The site on this target, a DUF1652 domain-containing protein from Pseudomonas, posed a mixed chemical problem. Leucines and methionines lay among polar and charged side chains, spread over helix, strand and loop, so an antibody Fv had to cover greasy surface without leaving buried polar groups unpaired.

Target sequence: MFSKPDIQRVLETAFLPSKCECVVAPNETFSVKLLHPESGDIQLYVTGLSLSEVDSSRSIARLVLSLREQRDLMGQMNLSMRRMA

Starting Fv: VH: QVQLVQSGAEVKKPGASVKVSCKAFGYNLYISNIHWVRQAPGQGLEWVGWIKFNSGNTKYAQKFQGRVTMTRDTSISTAYMELSRLRSDDTAVYYCARELQMGPYSMLVVWGQGTMVTVSS VL: DIQMTQSPSSVSASVGDRVTIACRASQDISNLLNWYQQRPGKAPQLLIYAASNLRSGVPSRFSGSGSGTDFTLTINSLQPEDFATYYCQQSYSSVFTFGGGTKLEIK

A model of the two together, with the target as the first chain:
Amino acid sequence: MFSKPDIQRVLETAFLPSKCECVVAPNETFSVKLLHPESGDIQLYVTGLSLSEVDSSRSIARLVLSLREQRDLMGQMNLSMRRMA
Amino acid sequence: QVQLVQSGAEVKKPGASVKVSCKAFGYNLYISNIHWVRQAPGQGLEWVGWIKFNSGNTKYAQKFQGRVTMTRDTSISTAYMELSRLRSDDTAVYYCARELQMGPYSMLVVWGQGTMVTVSS
Amino acid sequence: DIQMTQSPSSVSASVGDRVTIACRASQDISNLLNWYQQRPGKAPQLLIYAASNLRSGVPSRFSGSGSGTDFTLTINSLQPEDFATYYCQQSYSSVFTFGGGTKLEIK
């Protein structure tokens, strides 16, 4: 059974060398922000992810794959944002 | 590389239903919203709704509430839009589009080729 | 629903001209506005997101500005491939809405 800290650790490891910022929000949701390790540019920023839908190693693996594919789509389309402040 | 491929054109009579499919190639839709947008001949774009692919949660434009149903099949990376009780003014090209989210920002970045639905008596 | 009003509905212009298209929201939407280009017979394509950010590969002659309720799309030095219909779209609400479109035609 994964907890909120376990999800953060898995995501941080899965996306090295990018800096992963995971924030838990009200209503059992969380966000994932990946920052380029040198420029600080946002490579991925997804909000409203449900903690109840990532409660097993299988669902966490599916999340990691989906986040990687979205990051790759951002790269293919050359979409990026400067890091906020 | 990344594509949304829609089902073929449909001709329907008033009162019938139509179900349009939208299959993703080259990427995983798990965390994505798939939107449906229609365009009547010579007219502008009209948003129909979205489905969140992993949960199946939906949001519909008020105009379509009660007539539209959006579903998906995660095993084949396919989204569906069904519109019932068709009228002649439902004649339009129906597009699916993938939402990309960057924090508070959302945008429709990958579009299907469109599906013409013609409703005539 | 948030209503999006575009003006003009059409504009006739020559290659090399500067064209400005306006979009107004019925309420404050911050900068949560996108612009799409649609060529005849094709699906729309994202042009600008978050009011002013060009999608990569979009020529620098395109620019977007605005915040709150009033937004503009500007095309400097119009090119033949720019003759299309342009739509604004708000993403502030979970219910998206589009402007009515602006058709850009060759003079």

All structures here were computer models, and every effect on binding was predicted from them rather than measured. Numbering is sequential along each chain. Binder residues are marked heavy or light, and all others belong to the target.

At the start, heavy Tyr30 and Ile31 in CDR-H1 lay against the target helix around Ser66. CDR-H3 reached from that helix to the strand at Tyr45, and the light chain touched Met77 and Leu79.

Trial 1 flagged heavy Arg98→Gln as probably indistinguishable in predicted binding from the starting design. Both side chains only grazed Gln70 and Leu73. CDR-H1 gained hydrogen bonds while CDR-H3 lost contacts with Gln70, perhaps an even trade, and the mutation was dropped.

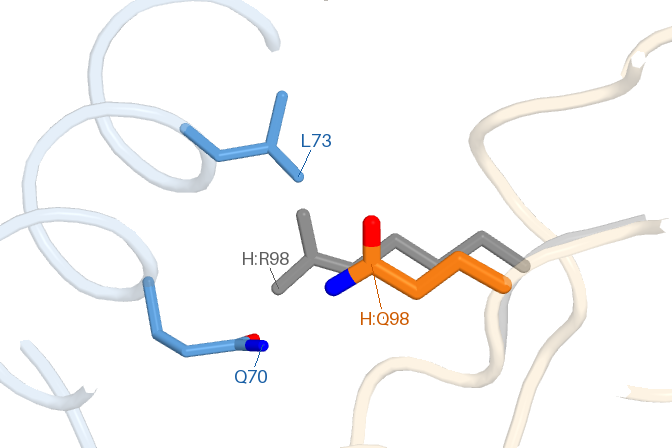
Heavy Arg98→Gln beside Gln70 and Leu73, with the old side chain gray, the new one orange and target residues blue. Each close-up shows one of several predicted models, with close polar atoms joined by dashes; the text goes by what most predictions agree on, which may be fewer bonds.

In trial 2, the computed guess was that heavy Asn28→Thr with light Ser56→Leu strengthened binding, and the pair entered the running best. Heavy Asn28 had hydrogen-bonded to Ser66, whereas threonine lay against Glu69 and bonded to it through both side chain and backbone. A hydroxyl and a backbone NH suit a carboxylate well. Light residue 56 moved from Met77 to Asn78, and the two effects were not separated.

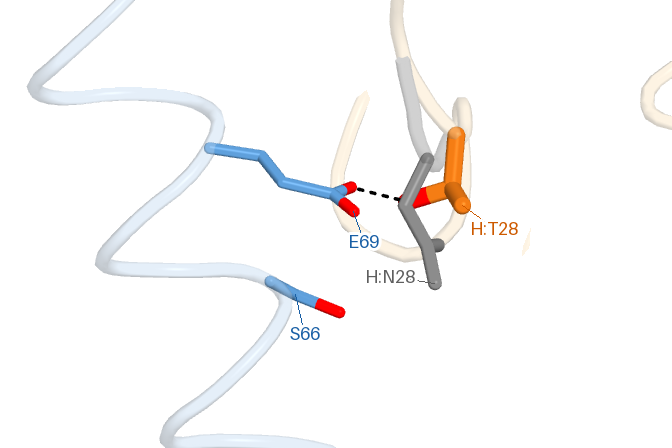
Heavy Asn28→Thr with target Ser66 and Glu69.

As for heavy Leu100→Thr and Gln101→Phe in trial 3, the design was predicted to bind far more loosely and was discarded. Heavy Leu100 had covered Gln70, Met74 and Leu79, and heavy Gln101 had hydrogen-bonded to the side chain and backbone of Thr47. No reliable pose emerged, so the new contacts were unknown, but threonine offers less nonpolar surface and phenylalanine cannot make those bonds.

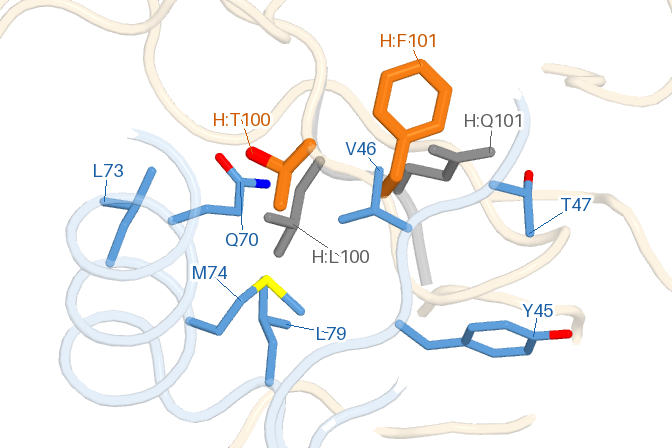
Heavy Leu100→Thr and Gln101→Phe with target Thr47, Gln70, Met74 and Leu79.

Trial 4 flagged heavy Arg98→Ser, Leu100→Trp and Gln101→Thr, with light Arg55→Trp, as far looser in prediction than the running best. Heavy Ser98 let go of Leu73, heavy Trp100 rested on Gln70 and Leu73, and the shorter heavy Thr101 made no bond to Thr47. Light residue 55 switched from Leu79 to Met77. The whole pose moved, possibly to accommodate the added bulk, and nothing was kept.

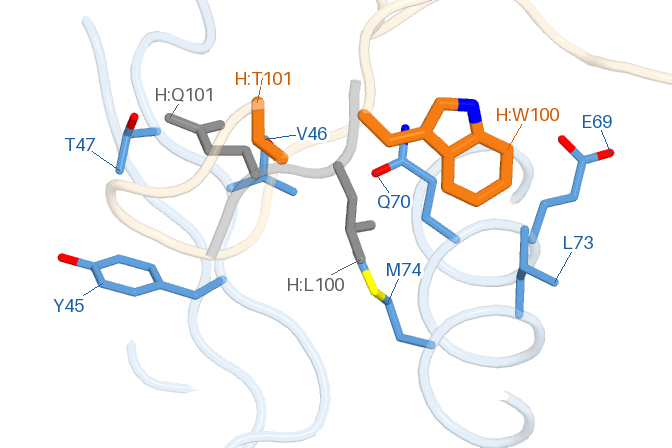
Heavy Leu100→Trp and Gln101→Thr with target Thr47, Gln70, Leu73 and Met74.

The prediction in trial 5 was that light Tyr49→Phe and Leu56→Asn left binding about unchanged, so neither was adopted. Light Phe49, in the framework, held Leu79 and added Met81, suggesting that the hydroxyl was dispensable. Light Asn56 met Asn78 as leucine had.

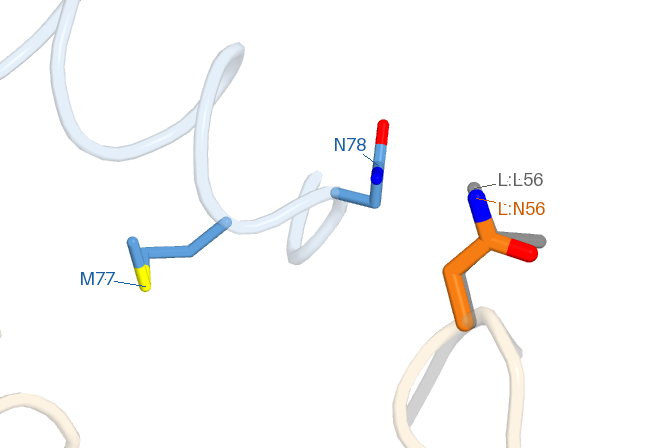
Light Leu56→Asn with target Met77 and Asn78.

With heavy Ser32→Ala, Asn54→Ser and Met102→Gln plus light Leu56→Ser, trial 6 was modelled to bind much like the running best, which stood. Heavy Ala32 lost a faint touch on Gln70, and heavy Ser54 preserved the bond to Glu53. Heavy Gln102 left Ile42 but stayed on Met74 and Met81, reached Leu44 and bonded to the Tyr45 backbone. Light Ser56 returned to Met77 at no evident cost, hinting that heavy Thr28 had mattered more in trial 2.

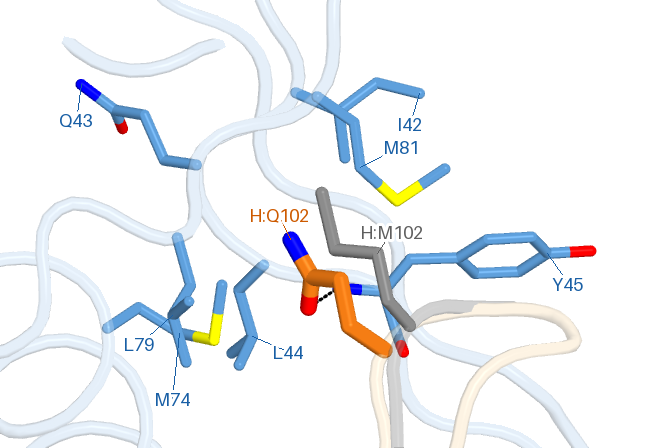
Heavy Met102→Gln with target Ile42, Leu44, Tyr45, Met74 and Met81.

Trial 7 flagged heavy Tyr27→Arg and Gln101→Ile, with light Tyr49→Glu and Leu56→Gln, for a large predicted loss of affinity, and all were dropped. Heavy Tyr27 had stretched along the helix from Glu69 to Gln76, while arginine only brushed Leu65 and Glu69. Heavy Ile101 had no amide to bond with Thr47. Light Glu49 still met Leu79 and light Gln56 engaged Met77 and Asn78, so the heavy mutations seemed the likelier cause.

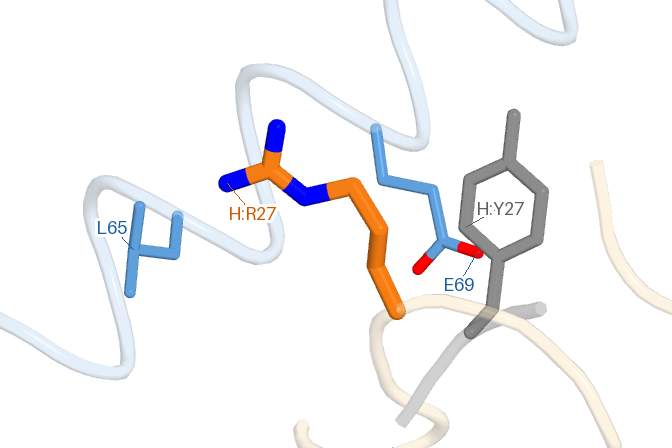
Heavy Tyr27→Arg with target Leu65 and Glu69, the old binder overlaid on the new pose.

In trial 8, the computed guess was that heavy Met102→Ile and Gly103→Trp weakened binding, and neither was kept. The branched heavy Ile102 reached Leu79 but no longer Ile42. Heavy Gly103 had made a main-chain hydrogen bond with the Tyr45 backbone, which tryptophan replaced with simple packing. Heavy Gln101 also lost its bond to the Thr47 backbone, suggesting a poorer fit along the strand.

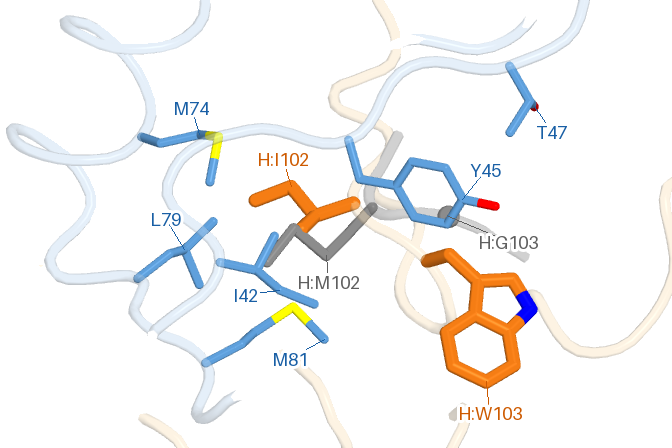
Heavy Met102→Ile and Gly103→Trp with target Ile42, Tyr45, Thr47 and Met74.

As for heavy Met102→Phe alone, trial 9 was predicted to bind about like the running best, and methionine stayed. The ring retained Ile42, Met74 and Met81 and added Leu44, Tyr45 and Ser80, while heavy Asn54 lost its bond to Glu53. The patch apparently had room for an aromatic without rewarding it.

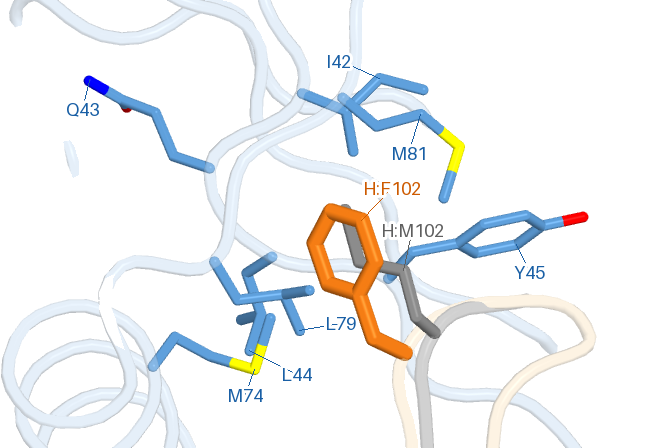
Heavy Met102→Phe with target Ile42, Leu44, Tyr45, Met74 and Met81.

Trial 10 flagged heavy Val110→Ile as probably indistinguishable from the running best in computed affinity. The extra carbon firmed up a glancing contact with Leu73, seemingly too small a change to matter, and it was not retained.

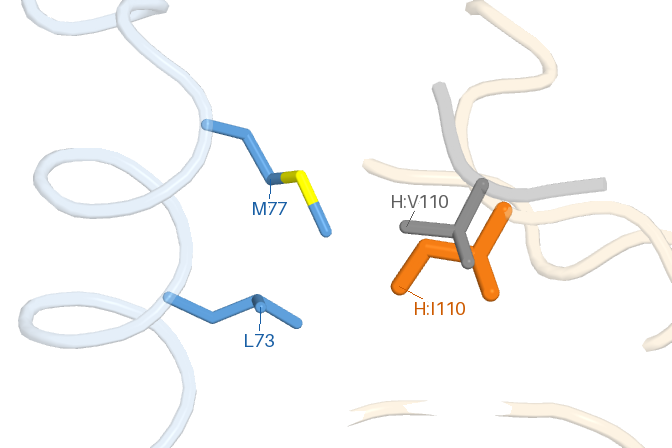
Heavy Val110→Ile with target Leu73 and Met77.

The prediction in trial 11 was that heavy Asn33→Tyr, Arg98→Tyr and Met107→Trp, with light Phe96→Trp, strengthened binding, and all four were carried forward. Heavy Tyr98 kept arginine's contact with Leu73 and added a hydrogen bond to Gln70. Heavy Trp107 covered Met74 and Leu79, where methionine had only skimmed Leu79. These rings plausibly suited the largely nonpolar surface. Heavy 33 and light 96 had no consistent target contact before or after, though indirect contributions could not be excluded.

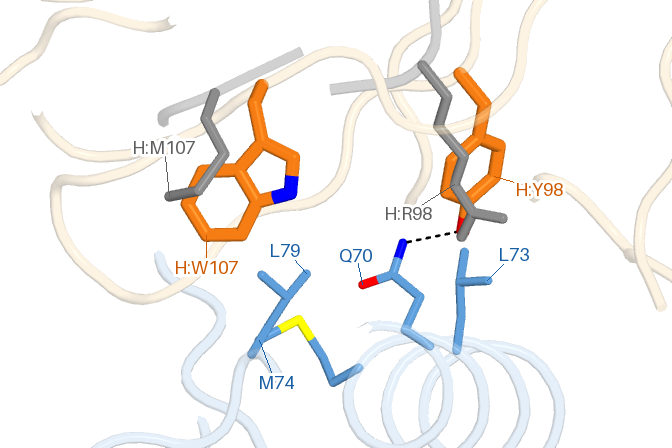
Heavy Arg98→Tyr and Met107→Trp with target Gln70, Leu73, Met74 and Leu79.

With heavy Tyr30→His and Leu100→Phe plus light Tyr49→Phe and Leu56→Val, trial 12 was expected to bind far more loosely and was set aside. Heavy His30 kept Arg62 but lost Leu63 and the bond to the Glu53 backbone. Heavy Phe100 exchanged Gln70 for Leu79, and heavy Trp107 came off Met74, perhaps through crowding. Light Phe49 moved from Leu79 to Met81, and light Val56 lost the hold that leucine by then had on Met77. No single cause was isolated.

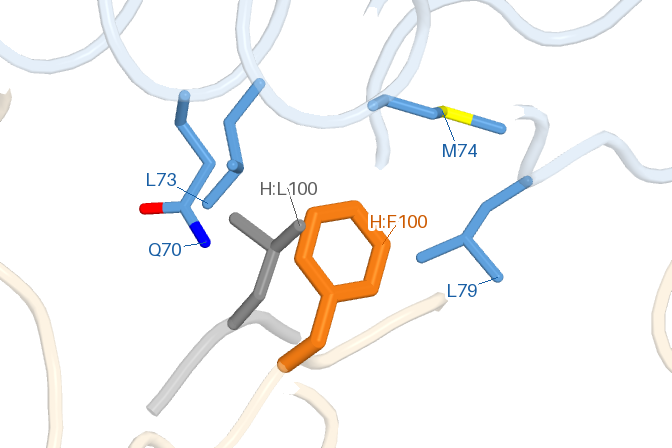
Heavy Leu100→Phe with target Gln70, Leu73, Met74 and Leu79.

Trial 13 flagged light Tyr49→Asn and Leu56→Thr as about level in predicted binding with the running best, which stayed. Light Asn49 gave up Leu79, and light Thr56 scarcely reached Met77 and Asn78. These light-chain contacts therefore seemed to contribute little.

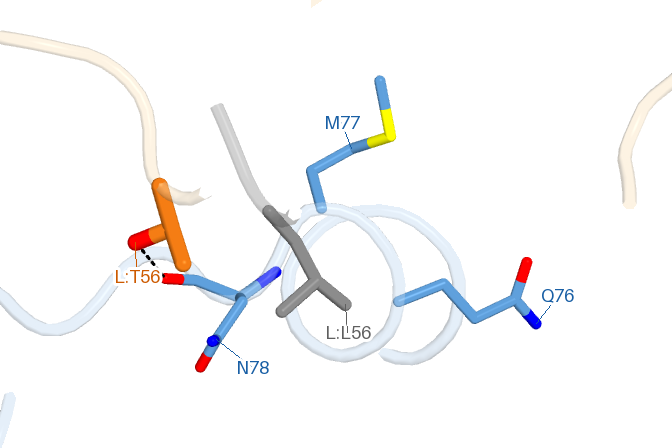
Light Leu56→Thr with target Gln76, Met77 and Asn78.

In trial 14, the computed guess was that heavy Ser32→Ala strengthened binding, and it joined the running best. Serine's hydrogen bond to Gln70 disappeared, leaving alanine in faint contact with Ser66 and Gln70, while the heavy Tyr30 backbone gained a bond to Ser66. CDR-H1 may have settled better against the helix. The same mutation had brought no net gain in trial 6, among other changes and on an earlier design, so its value may have depended on context.

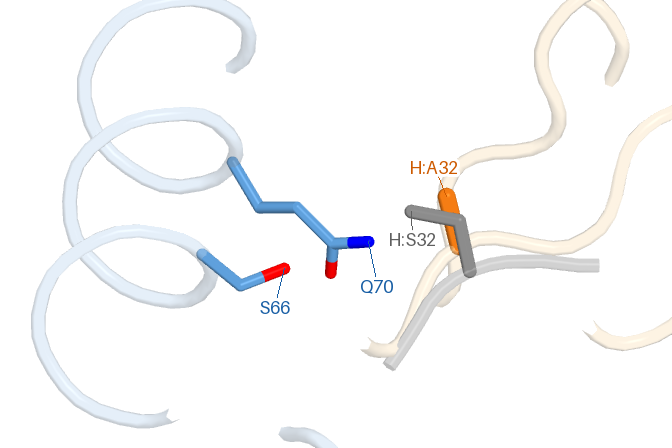
Heavy Ser32→Ala with target Ser66 and Gln70.

As for heavy Asn54→Ser in CDR-H2, trial 15 was modelled to bind much like the running best and was not adopted. Serine touched Glu53 and hydrogen-bonded to it, as asparagine had bonded before, so either small donor appeared adequate.

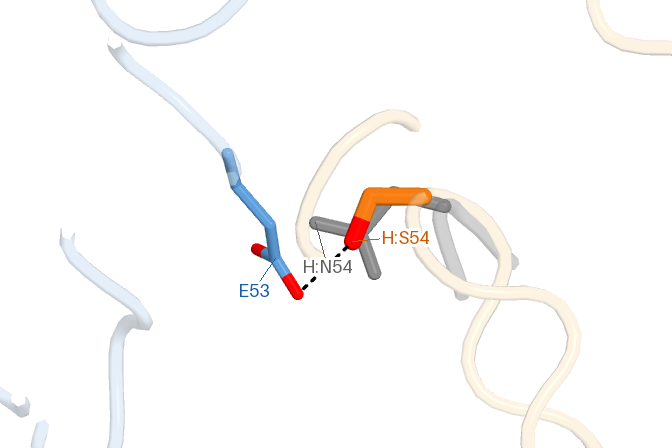
Heavy Asn54→Ser with target Glu53.

Trial 16 flagged heavy Asn54→Tyr and Gly103→Leu as far looser in prediction, and both were dropped. Heavy Tyr54 lay on Glu53 but hydrogen-bonded to Arg62 instead. Heavy Leu103 kept the backbone bond to Tyr45 and pressed against Tyr45, Val46 and Thr47, while heavy Gln101 lost its bond to Thr47. As in trial 8, replacing the glycine may have disturbed that glutamine, although the contacts did not fully explain so large a loss.

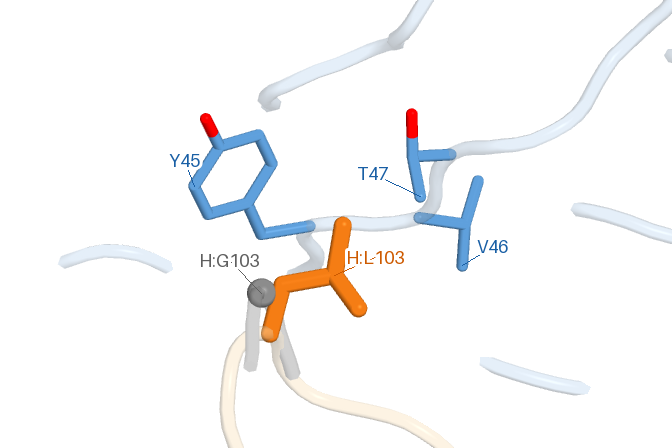
Heavy Gly103→Leu with target Tyr45, Val46 and Thr47.

The prediction in trial 17 was that heavy Met102→Gln left binding essentially unchanged, so methionine remained. Of its broad packing across Ile42, Leu44, Tyr45, Met74, Ser80 and Met81, glutamine retained only Met74. A new hydrogen bond to the Tyr45 backbone may have compensated.

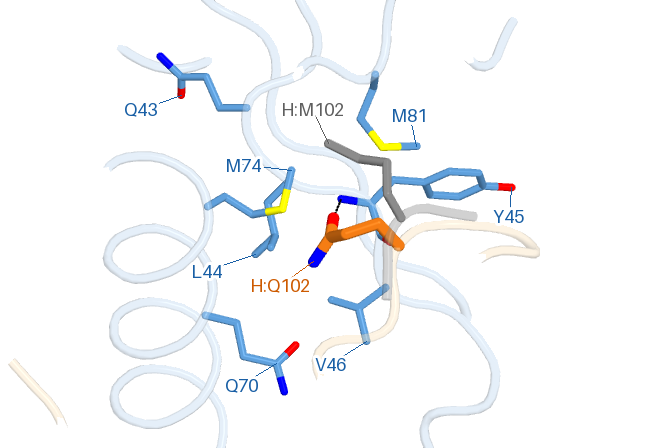
Heavy Met102→Gln with target Leu44, Tyr45, Met74 and Met81.

With heavy Ala32→Thr, Asn54→His, Ser55→Glu and Tyr105→Asp, trial 18 was expected to bind about like the running best, and none was kept. Heavy Thr32 only brushed the helix, heavy His54 touched Glu53 without the former hydrogen bond, and heavy Asp105 largely withdrew from Met81. Heavy Glu55 gained a bond to Ser50 but put negative charge beside Glu53. Gains and losses may have cancelled.

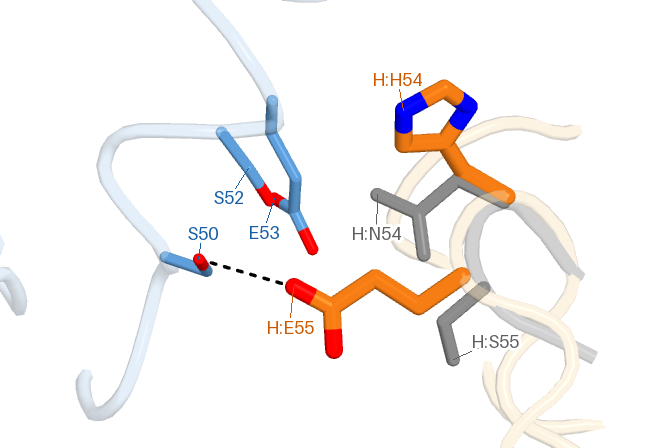
Heavy Ser55→Glu and Asn54→His with target Ser50, Ser52 and Glu53.

The overall best was the design from trial 14, predicted to bind far better than the start and with a confidently modelled interface. It carried heavy Asn28→Thr, Ser32→Ala, Asn33→Tyr, Arg98→Tyr and Met107→Trp, with light Ser56→Leu and Phe96→Trp.

Final Fv: VH: QVQLVQSGAEVKKPGASVKVSCKAFGYTLYIAYIHWVRQAPGQGLEWVGWIKFNSGNTKYAQKFQGRVTMTRDTSISTAYMELSRLRSDDTAVYYCAYELQMGPYSWLVVWGQGTMVTVSS VL: DIQMTQSPSSVSASVGDRVTIACRASQDISNLLNWYQQRPGKAPQLLIYAASNLRLGVPSRFSGSGSGTDFTLTINSLQPEDFATYYCQQSYSSVWTFGGGTKLEIK

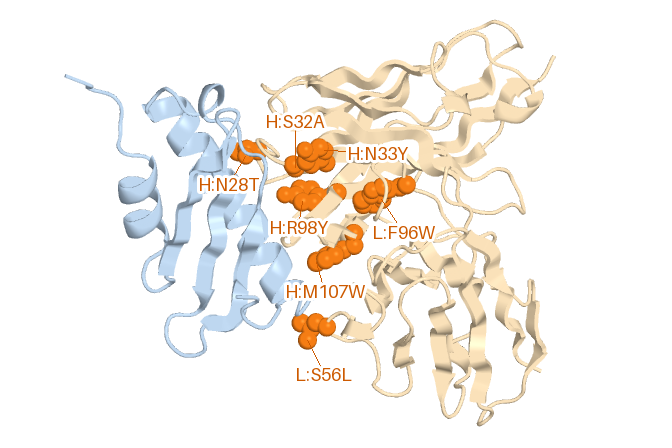
The whole final complex, with the target pale blue, the binder pale orange and side chains that differ from the start as orange spheres.

The predictions favored an interface carried by the heavy chain. In CDR-H1, that meant heavy Tyr27 and Thr28 at Glu69, heavy Tyr30 spanning Glu53, Arg62 and Leu63, and the nonpolar heavy Ile31, never varied, between strand and helix. Alanine over serine at heavy 32 was the only gain traced to a single mutation. In CDR-H3, they favored aromatic heavy Tyr98 and Trp107, introduced as part of a group, around a medium-sized aliphatic heavy Leu100 on the Gln70, Leu73 and Met74 surface. The strand side was best met by the heavy Gln101 amide at Thr47 and the bare heavy Gly103 backbone at Tyr45.

Heavy 102 accepted methionine, phenylalanine or glutamine, heavy 54 accepted asparagine or serine, and light 49 and 56 tolerated several replacements. The changes to avoid were removing the amide at heavy 101, adding bulk at heavy 103, replacing heavy Leu100 with threonine or an aromatic, and giving up heavy Tyr27 or Tyr30. Each was tested only alongside other mutations, but every design containing one was predicted to bind more weakly.